# Side-chain replacements in a minibinder against NsrR

The target is the HTH-type transcriptional repressor NsrR from Clostridia.

Target sequence: MKRKDNNSGFFLFWRGAIMQLKITTDYAIRIVYYLACRGEVITASELAYELKIPESYIPKITKKLKEANIITACEGIKGGYSLVKKTEDISLFDIISSTEVTMKLNRCLEEDGFCSRNATEHCKVHKILLDVQQTYDNLLKGIKVSEIIKPDADELSE

Starting binder sequence: GFTRREVEEQMEMFFDILEDSDDPKIRQKAVRELEAYYREVRAENDPEMIELIEKYYKKFRERFGQ

Backbone model:
């Protein structure tokens, strides 16, 4: 039975109900995407204008991206920013992890292994959450900026 | 439309810039951008968002001398 399109609303609902990225993370993704598409040094003013990001925000976001070794500040007549890595070497995980406080979906998955019930080794919920965490991390690590900026096959048939 | 989370995140980001920035030009730009955002939120005439943005704007004036 394949007549209906599917439960596409179900998949979108699931994604929307799980997590919403911080505004700074959204802006960081926009910046990296734009730099990748342009392939050149872009000023803070141009980033702000083209991406609808308040210009006063730019230094805070680019500081995090620089600390994560995704972009570099370039000196010159106007200055600006460019990617440090090839687009196939930058994942969504790299960008998101540079701006989010933690990537862990639950407190008990943090490195100190804290569990308010002191039952981490025997907790079935912990094991399930660990599997979900690994799937989430791997999905994001597999999405490269080079794949995001590629034209779709339909767009190439213009 | 604006959501409560969007307005809160934007205003908190402006406050962070105003508290942390060493650069007077960046601070001045943040003030102008905050005031433009304030006008944008009010222009949609959502009573809940207006109440929220007015609360933040009052706090802005008190903390940063506007």
């Amino acid at each position: 039975m394949k007549r209906k399109d599917n439960n596409s609303g179900f998949f979108l609902f699931w994604r929307g109900a799980i997590m919403q990225l911080k505004i700074t993370t959204d802006y960081a993704i926009r910046i990296v995407y734009y730099l990748a598409c342009r392939g050149e040094v872009i000023t803070a003013s141009e980033l702000a204008y083209e991406l609808k990001i308040p210009e006063s925000y730019i230094p805070k976001i680019t500081k995090k991206l620089k600390e994560a070794n995704i972009i570099t500040a370039c000196e010159g007549i106007k200055g600006g920013y460019s990617l440090v890595k090839k687009t196939e070497d930058i994942s969504l995980f790299d960008i998101i992890s540079s701006t989010e406080v933690t990537m862990k979906l639950n407190r008990c998955l943090e490195e100190d292994g804290f569990c308010s019930r002191n039952a981490t080794e025997h907790c079935k919920v912990h094991k399930i959450l660990l599997d979900v965490q690994q799937t989430y991390d791997n999905l994001l690590k597999g999405i490269k900026v080079s794949e995001i900026i590629k034209p779709d096959a339909d767009e190439l048939s213009e | 439309g604006f959501t409560r989370r969007e307005v809160e995140e934007q205003m908190e980001m402006f406050f962070d810039i105003l508290e942390d920035s060493d650069d007077p030009k960046i601070r001045q730009k943040a003030v102008r951008e905050l005031e433009a955002y304030y006008r944008e939120v009010r222009a949609e005439n959502d009573p809940e968002m207006i109440e929220l943005i007015e609360k933040y704007y009052k706090k802005f004036r008190e903390r940063f001398g506007q």

All structures and binding effects described here are computed, and would need experiments to confirm them.

## The first helix and target Q20, Y57 and K60

The first mutant combines the binder replacements R5L and A30L. R5, in the first helix, lies against target Q20 and hydrogen-bonds to it, while A30, in the second, only grazes target S56. The modelled interaction gets much weaker, and no reliable binding arrangement emerges. Lost hydrogen bonds or crowding at position 30 could be responsible. The starting design remains the baseline, the best design so far, on which each mutant is built.

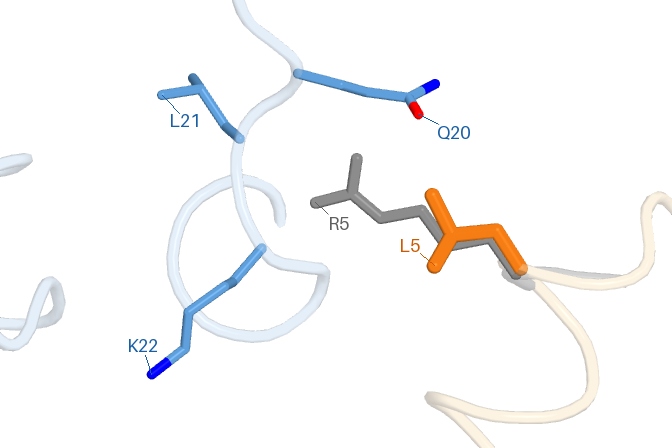
R5L is overlaid on the earlier pose near target Q20, with the old side chain gray, the new one orange and target residues blue. Each close-up shows one of several predicted models, with close polar atoms joined by dashes; a bond that most other predictions lack is treated as absent in the text.

F14Y adds a hydroxyl to a first-helix ring that rests on target P54 and Y57. The predicted effect is strongly negative. The binder cannot be placed with confidence, perhaps because the hydroxyl enters a nonpolar contact without a hydrogen-bonding partner.

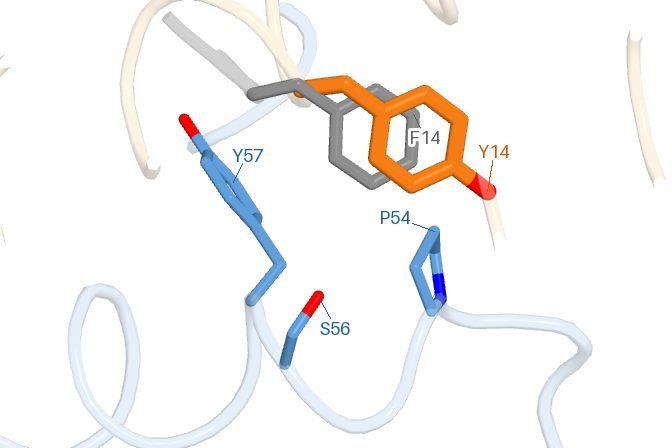
F14Y is shown beside target P54, S56 and Y57.

D20E lengthens a first-helix acid that forms a salt bridge with target K60. The modelled interaction gets stronger, and E20 joins the baseline. The salt bridge persists, so the extra methylene may simply let the carboxylate meet the lysine more comfortably.

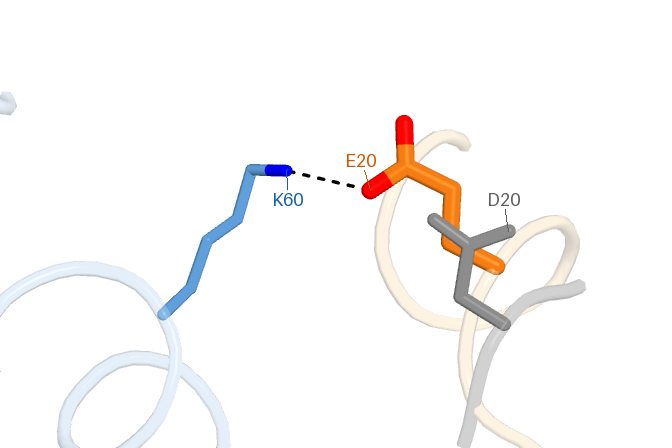
D20E appears with target K60.

F14Y is next tried with E20 in place, again altering the ring that meets target P54 and Y57. The modelled interaction becomes far weaker, with no dependable pose. The repetition suggests a local problem with the hydroxyl, whichever acid occupies binder position 20.

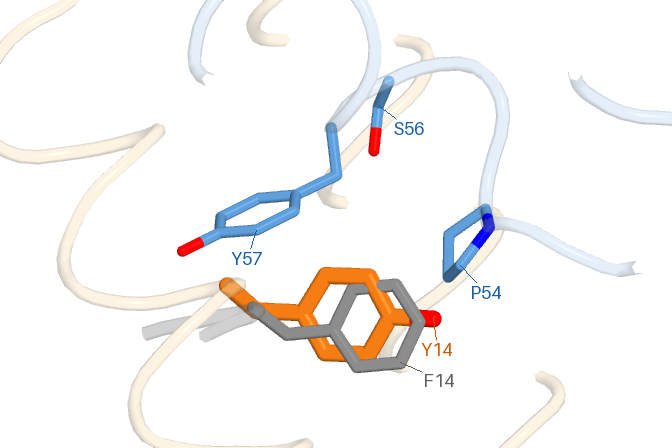
Target P54, S56 and Y57 are drawn around F14Y.

## The first helix and the target surface around I23

Q10I puts a branched hydrocarbon in place of a glutamine that touches target I23 and hydrogen-bonds to target Y27 and Y57. The predicted effect is negative, and the binder's position becomes uncertain. An isoleucine side chain cannot hydrogen-bond to either tyrosine, which probably accounts for the cost.

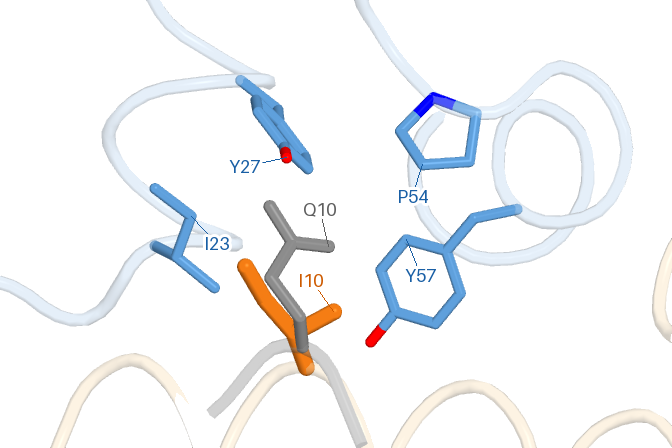
Q10I is shown among target I23, Y27, P54 and Y57.

M13S shortens a side chain that lies across target T24, Y57 and K60. This makes the modelled interaction much weaker and leaves no credible pose. Serine likely offers too little nonpolar surface to cover the tyrosine ring and the lysine's hydrocarbon stem.

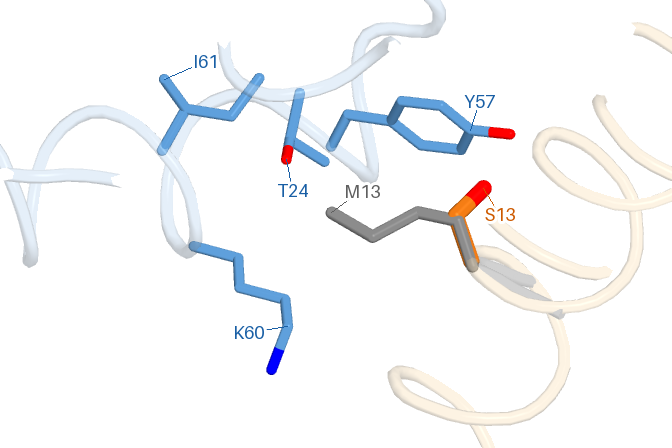
M13S is overlaid on the earlier pose near target T24, Y57 and K60.

E9D trims a methylene from the acid resting against target I23. The modelled interaction gets weaker. Binder D9 still touches that isoleucine and carries the same charge, so the contacts do not explain the result.

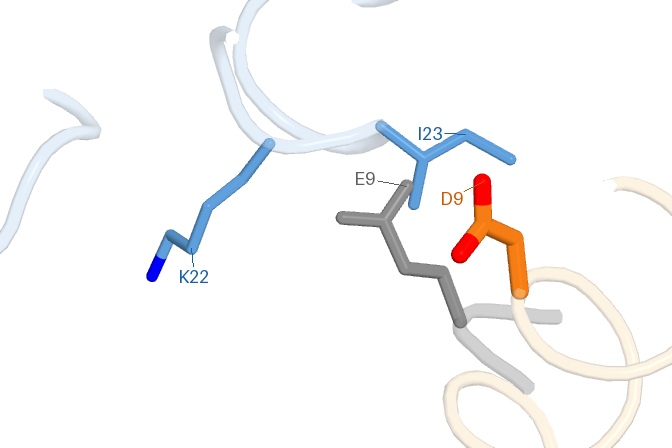
E9D is drawn with target K22 and I23.

Q10W and D16Y introduce aromatic rings into the first helix. Binder Q10 contacts target I23 and hydrogen-bonds to target Y27 and Y57, whereas D16 only brushes target K60. Together they have a large negative predicted effect, and no trustworthy complex results. Tryptophan may be too bulky here, or the charge near the lysine may be missed; the pairing cannot distinguish these causes.

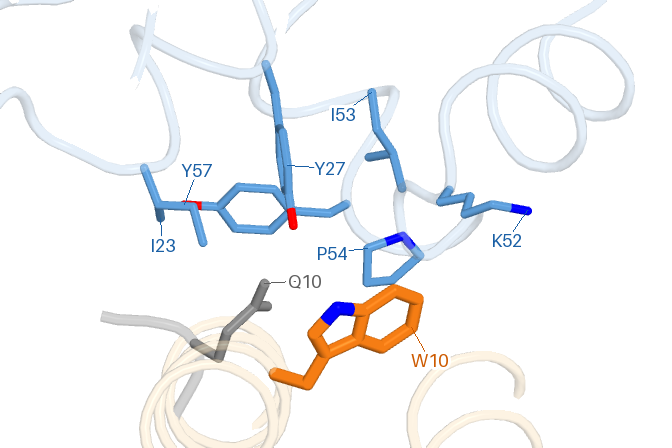
Q10W appears among target residues including I23, Y27 and Y57.

## Both helices and the target segment from P54 to K60

K29S replaces a second-helix lysine that leans on target E55 and forms a salt bridge with it. The modelled interaction weakens sharply, and the binder has no well-defined placement. Serine is short and uncharged, so loss of the ion pair is a plausible cause.

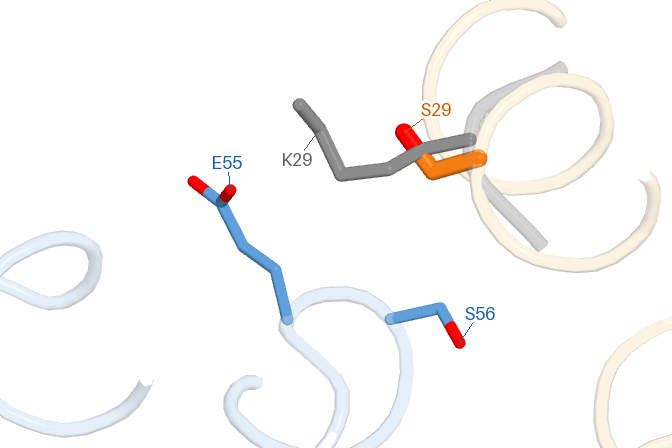
K29S is shown with target E55 and S56.

The next mutant pairs E20Y with E33S. Binder E20 forms the salt bridge to target K60, while E33, in the second helix, touches target P54 and hydrogen-bonds to the backbone of target E55 and S56 and to the S56 side chain. The predicted effect is severely negative, with no reliable pose. A carboxylate suits the exposed backbone amides at the start of a target helix, but either lost acid could explain the decline.

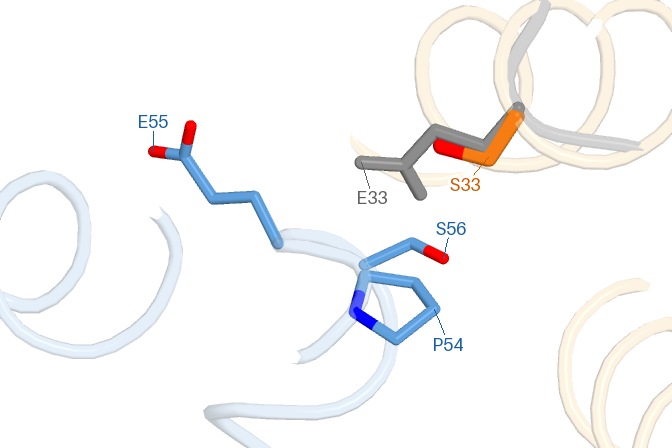
E33S is overlaid on the earlier pose beside target P54, E55 and S56.

I17M exchanges a branched first-helix residue, seated against target S56 and Y57, for a longer, flexible one. The modelled interaction gets far weaker, and the arrangement of the complex is unresolved. Both residues are nonpolar, which suggests that shape matters here.

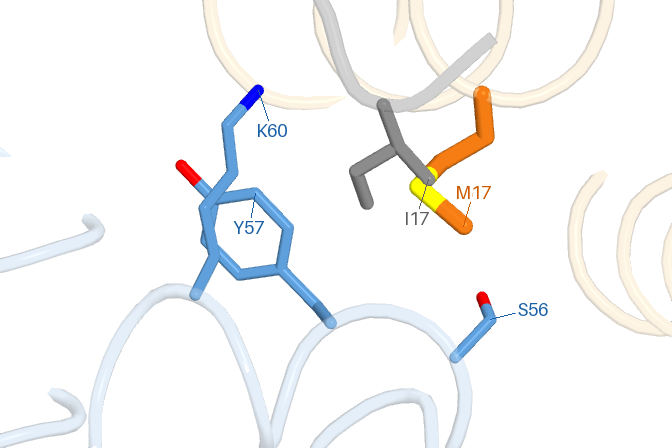
I17M is drawn near target S56, Y57 and K60.

F14L substitutes an aliphatic side chain for the ring on target P54 and Y57. A large negative effect is predicted, without a convincing pose. Leucine preserves hydrophobicity but presumably lacks the flat face that suits proline and tyrosine neighbours.

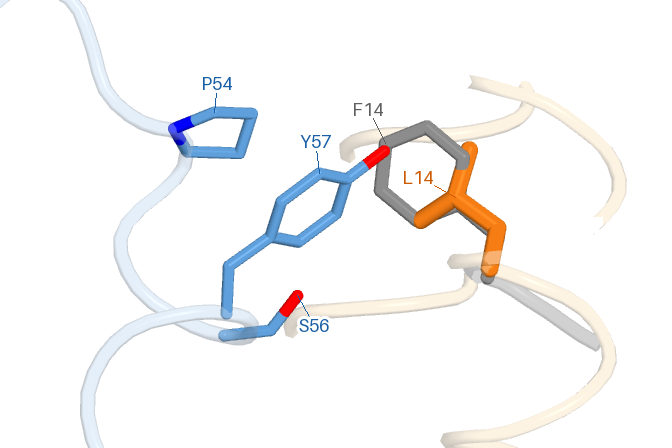
F14L appears beside target P54, S56 and Y57.

M13T places a small, branched residue where methionine meets target T24, Y57 and K60. The predicted effect is positive, and T13 is carried forward alongside E20. Threonine keeps the contacts with target Y57 and K60 but gives up T24, and binder F14 loses touch with target P54. Its methyl group may provide packing that serine could not, although the contacts do not explain its advantage over methionine.

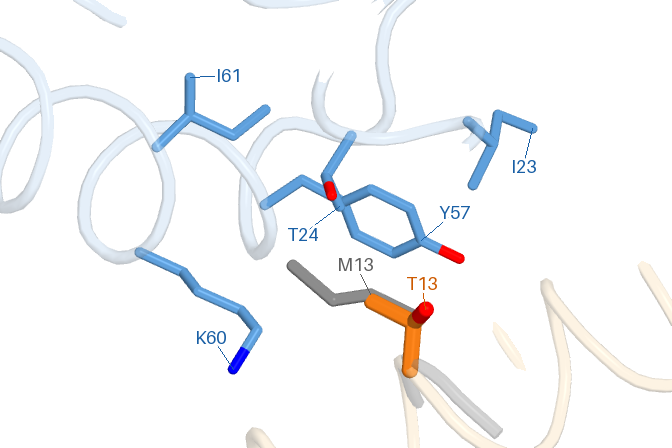
M13T is shown among target residues including T24, Y57 and K60.

K29L puts a hydrocarbon in place of the lysine paired with target E55. The modelled interaction becomes much weaker. Leucine rests against target E55 and S56 without a salt bridge. Elsewhere, binder Q10 and F14 gain contact with target P54, and binder E33 with target E55, while R5 loosens its hold on target Q20 and Q10 leaves target I23. The added packing apparently cannot compensate for the missing charge.

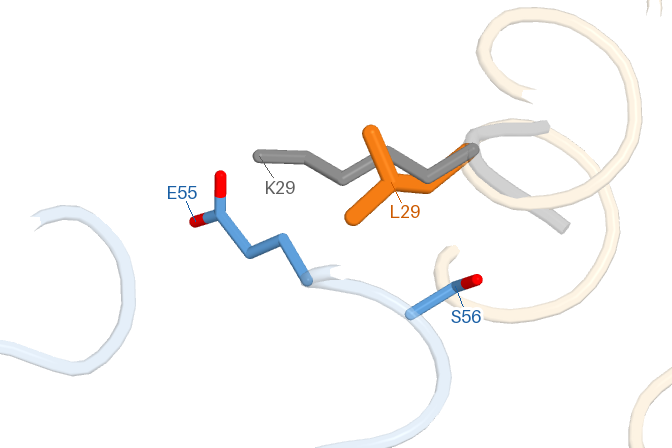
Target E55 and S56 are drawn with K29L.

## The first helix and the target segment from Q20 to Y27

E9D and Q10H change adjacent binder residues. Both original side chains touch target I23, and Q10 also lies against target Y57 and hydrogen-bonds to it and to target Y27. The modelled interaction gets stronger, and both replacements enter the baseline.

Binder D9 now contacts target K22 and I23 and hydrogen-bonds to the I23 backbone. H10 nestles against target I23, Y27 and Y57, retaining hydrogen bonds to Y57, and binder D16 gains a salt bridge with target K60. Histidine may suit this site by combining a compact ring with polar atoms. E9D alone was unfavourable on an earlier baseline, but Q10H is never tested alone, so the gain belongs to the pair.

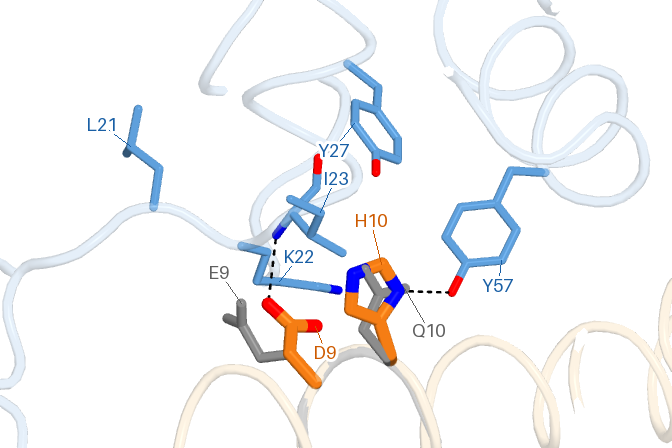
Q10H and E9D are shown near target K22, I23, Y27 and Y57, with the old binder overlaid on the new pose.

R5S shortens the arginine that lies along target Q20 and hydrogen-bonds to its backbone. The predicted effect is about neutral, and the baseline keeps R5. Serine makes its own hydrogen bond to target Q20, which may offset the lost contacts.

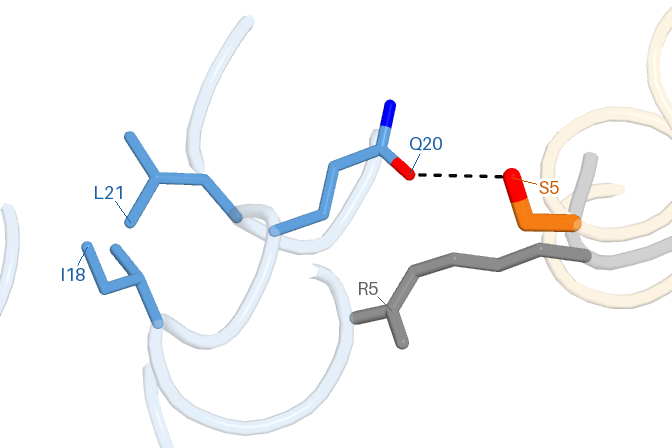
R5S appears with target I18, Q20 and L21.

## Both helices and target P54, S56 and Y57

T13I is combined with E33G. Binder T13 touches target Y57 and K60, while E33 rests on target P54 and hydrogen-bonds to target E55 and S56. The modelled interaction weakens greatly, leaving no secure placement. Glycine removes the carboxylate and may destabilize the second helix, though a poor fit of isoleucine cannot be excluded.

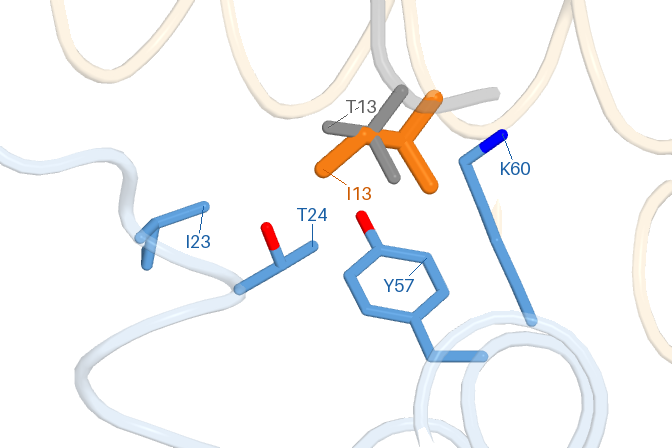
T13I is drawn among target I23, T24, Y57 and K60.

F14W enlarges a ring that, in this baseline, contacts only target Y57. The modelled interaction is essentially unchanged, and F14 stays. Tryptophan reaches target P54 as well as Y57. Its tolerance suggests that tyrosine's difficulty lies in the hydroxyl more than in size, although the baselines differ.

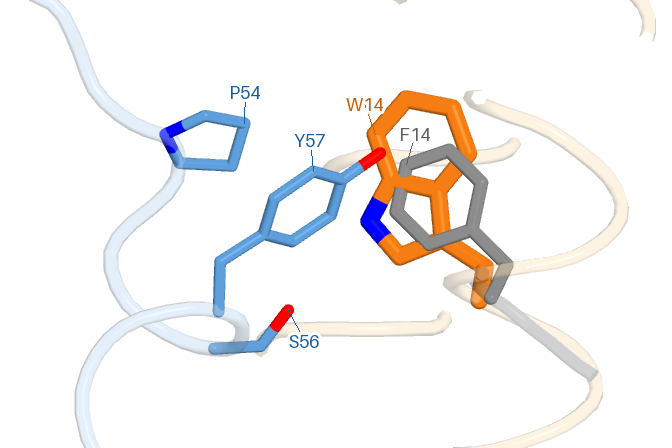
F14W is shown beside target P54, S56 and Y57.

K29Y and E33Q neutralize the lysine paired with target E55 and the glutamate that touches target P54 and hydrogen-bonds to target E55 and S56. The predicted effect is strongly negative. Binder Y29 scarcely reaches target E55 and S56, while Q33 keeps its contacts with target P54 and S56 but loses the E55 backbone bond. Losing that bond, the salt bridge or both probably underlies the decline.

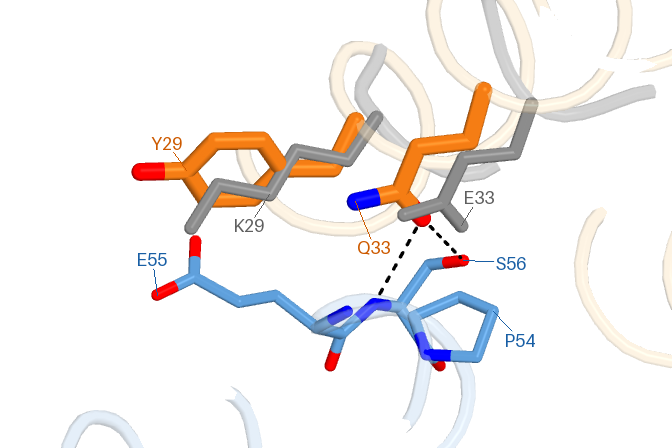
E33Q and K29Y appear with target P54, E55 and S56.

## The interface as a whole

The best design carries E9D, Q10H, M13T and D20E. Its modelled interaction is much stronger than that of the starting binder, and its interface is predicted with confidence.

Final binder sequence: GFTRREVEDHMETFFDILEESDDPKIRQKAVRELEAYYREVRAENDPEMIELIEKYYKKFRERFGQ

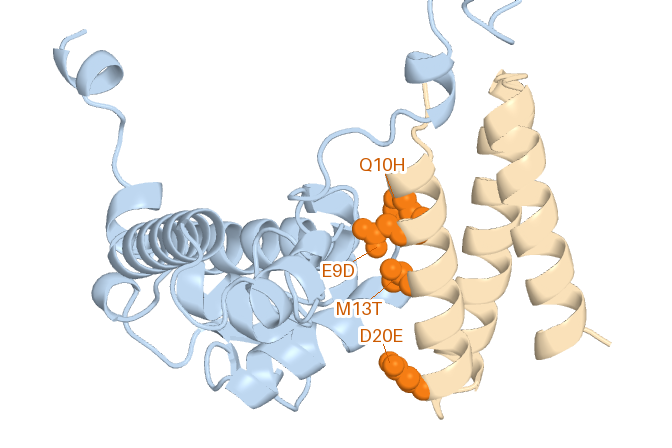
The final complex shows the target in pale blue and the binder in pale orange, with side chains that differ from the start as orange spheres.

The predictions favor a first helix that surrounds target Y57 with closely fitting side chains: a compact residue able to hydrogen-bond at binder position 10, threonine at 13, phenylalanine or tryptophan at 14, and isoleucine at 17. Histidine at 10 is favored together with aspartate at 9, which meets target K22 and I23. Binder position 5 is more permissive, accepting arginine or serine.

Around this centre, the predictions favor complementary charges. Binder D16 and E20 pair with target K60, and binder K29 with target E55. Binder E33 hydrogen-bonds to the start of that target helix and appears worth keeping, although it is only ever replaced alongside another residue. Binder I26 touches target S56 and P59 but remains untested.

The changes to avoid, on these predictions, are removing the positive charge at binder position 29 and placing isoleucine at 10, serine at 13, tyrosine or leucine at 14, or methionine at 17. Extra nonpolar contact appears to be a poor exchange for a well-placed salt bridge or hydrogen bond on this surface.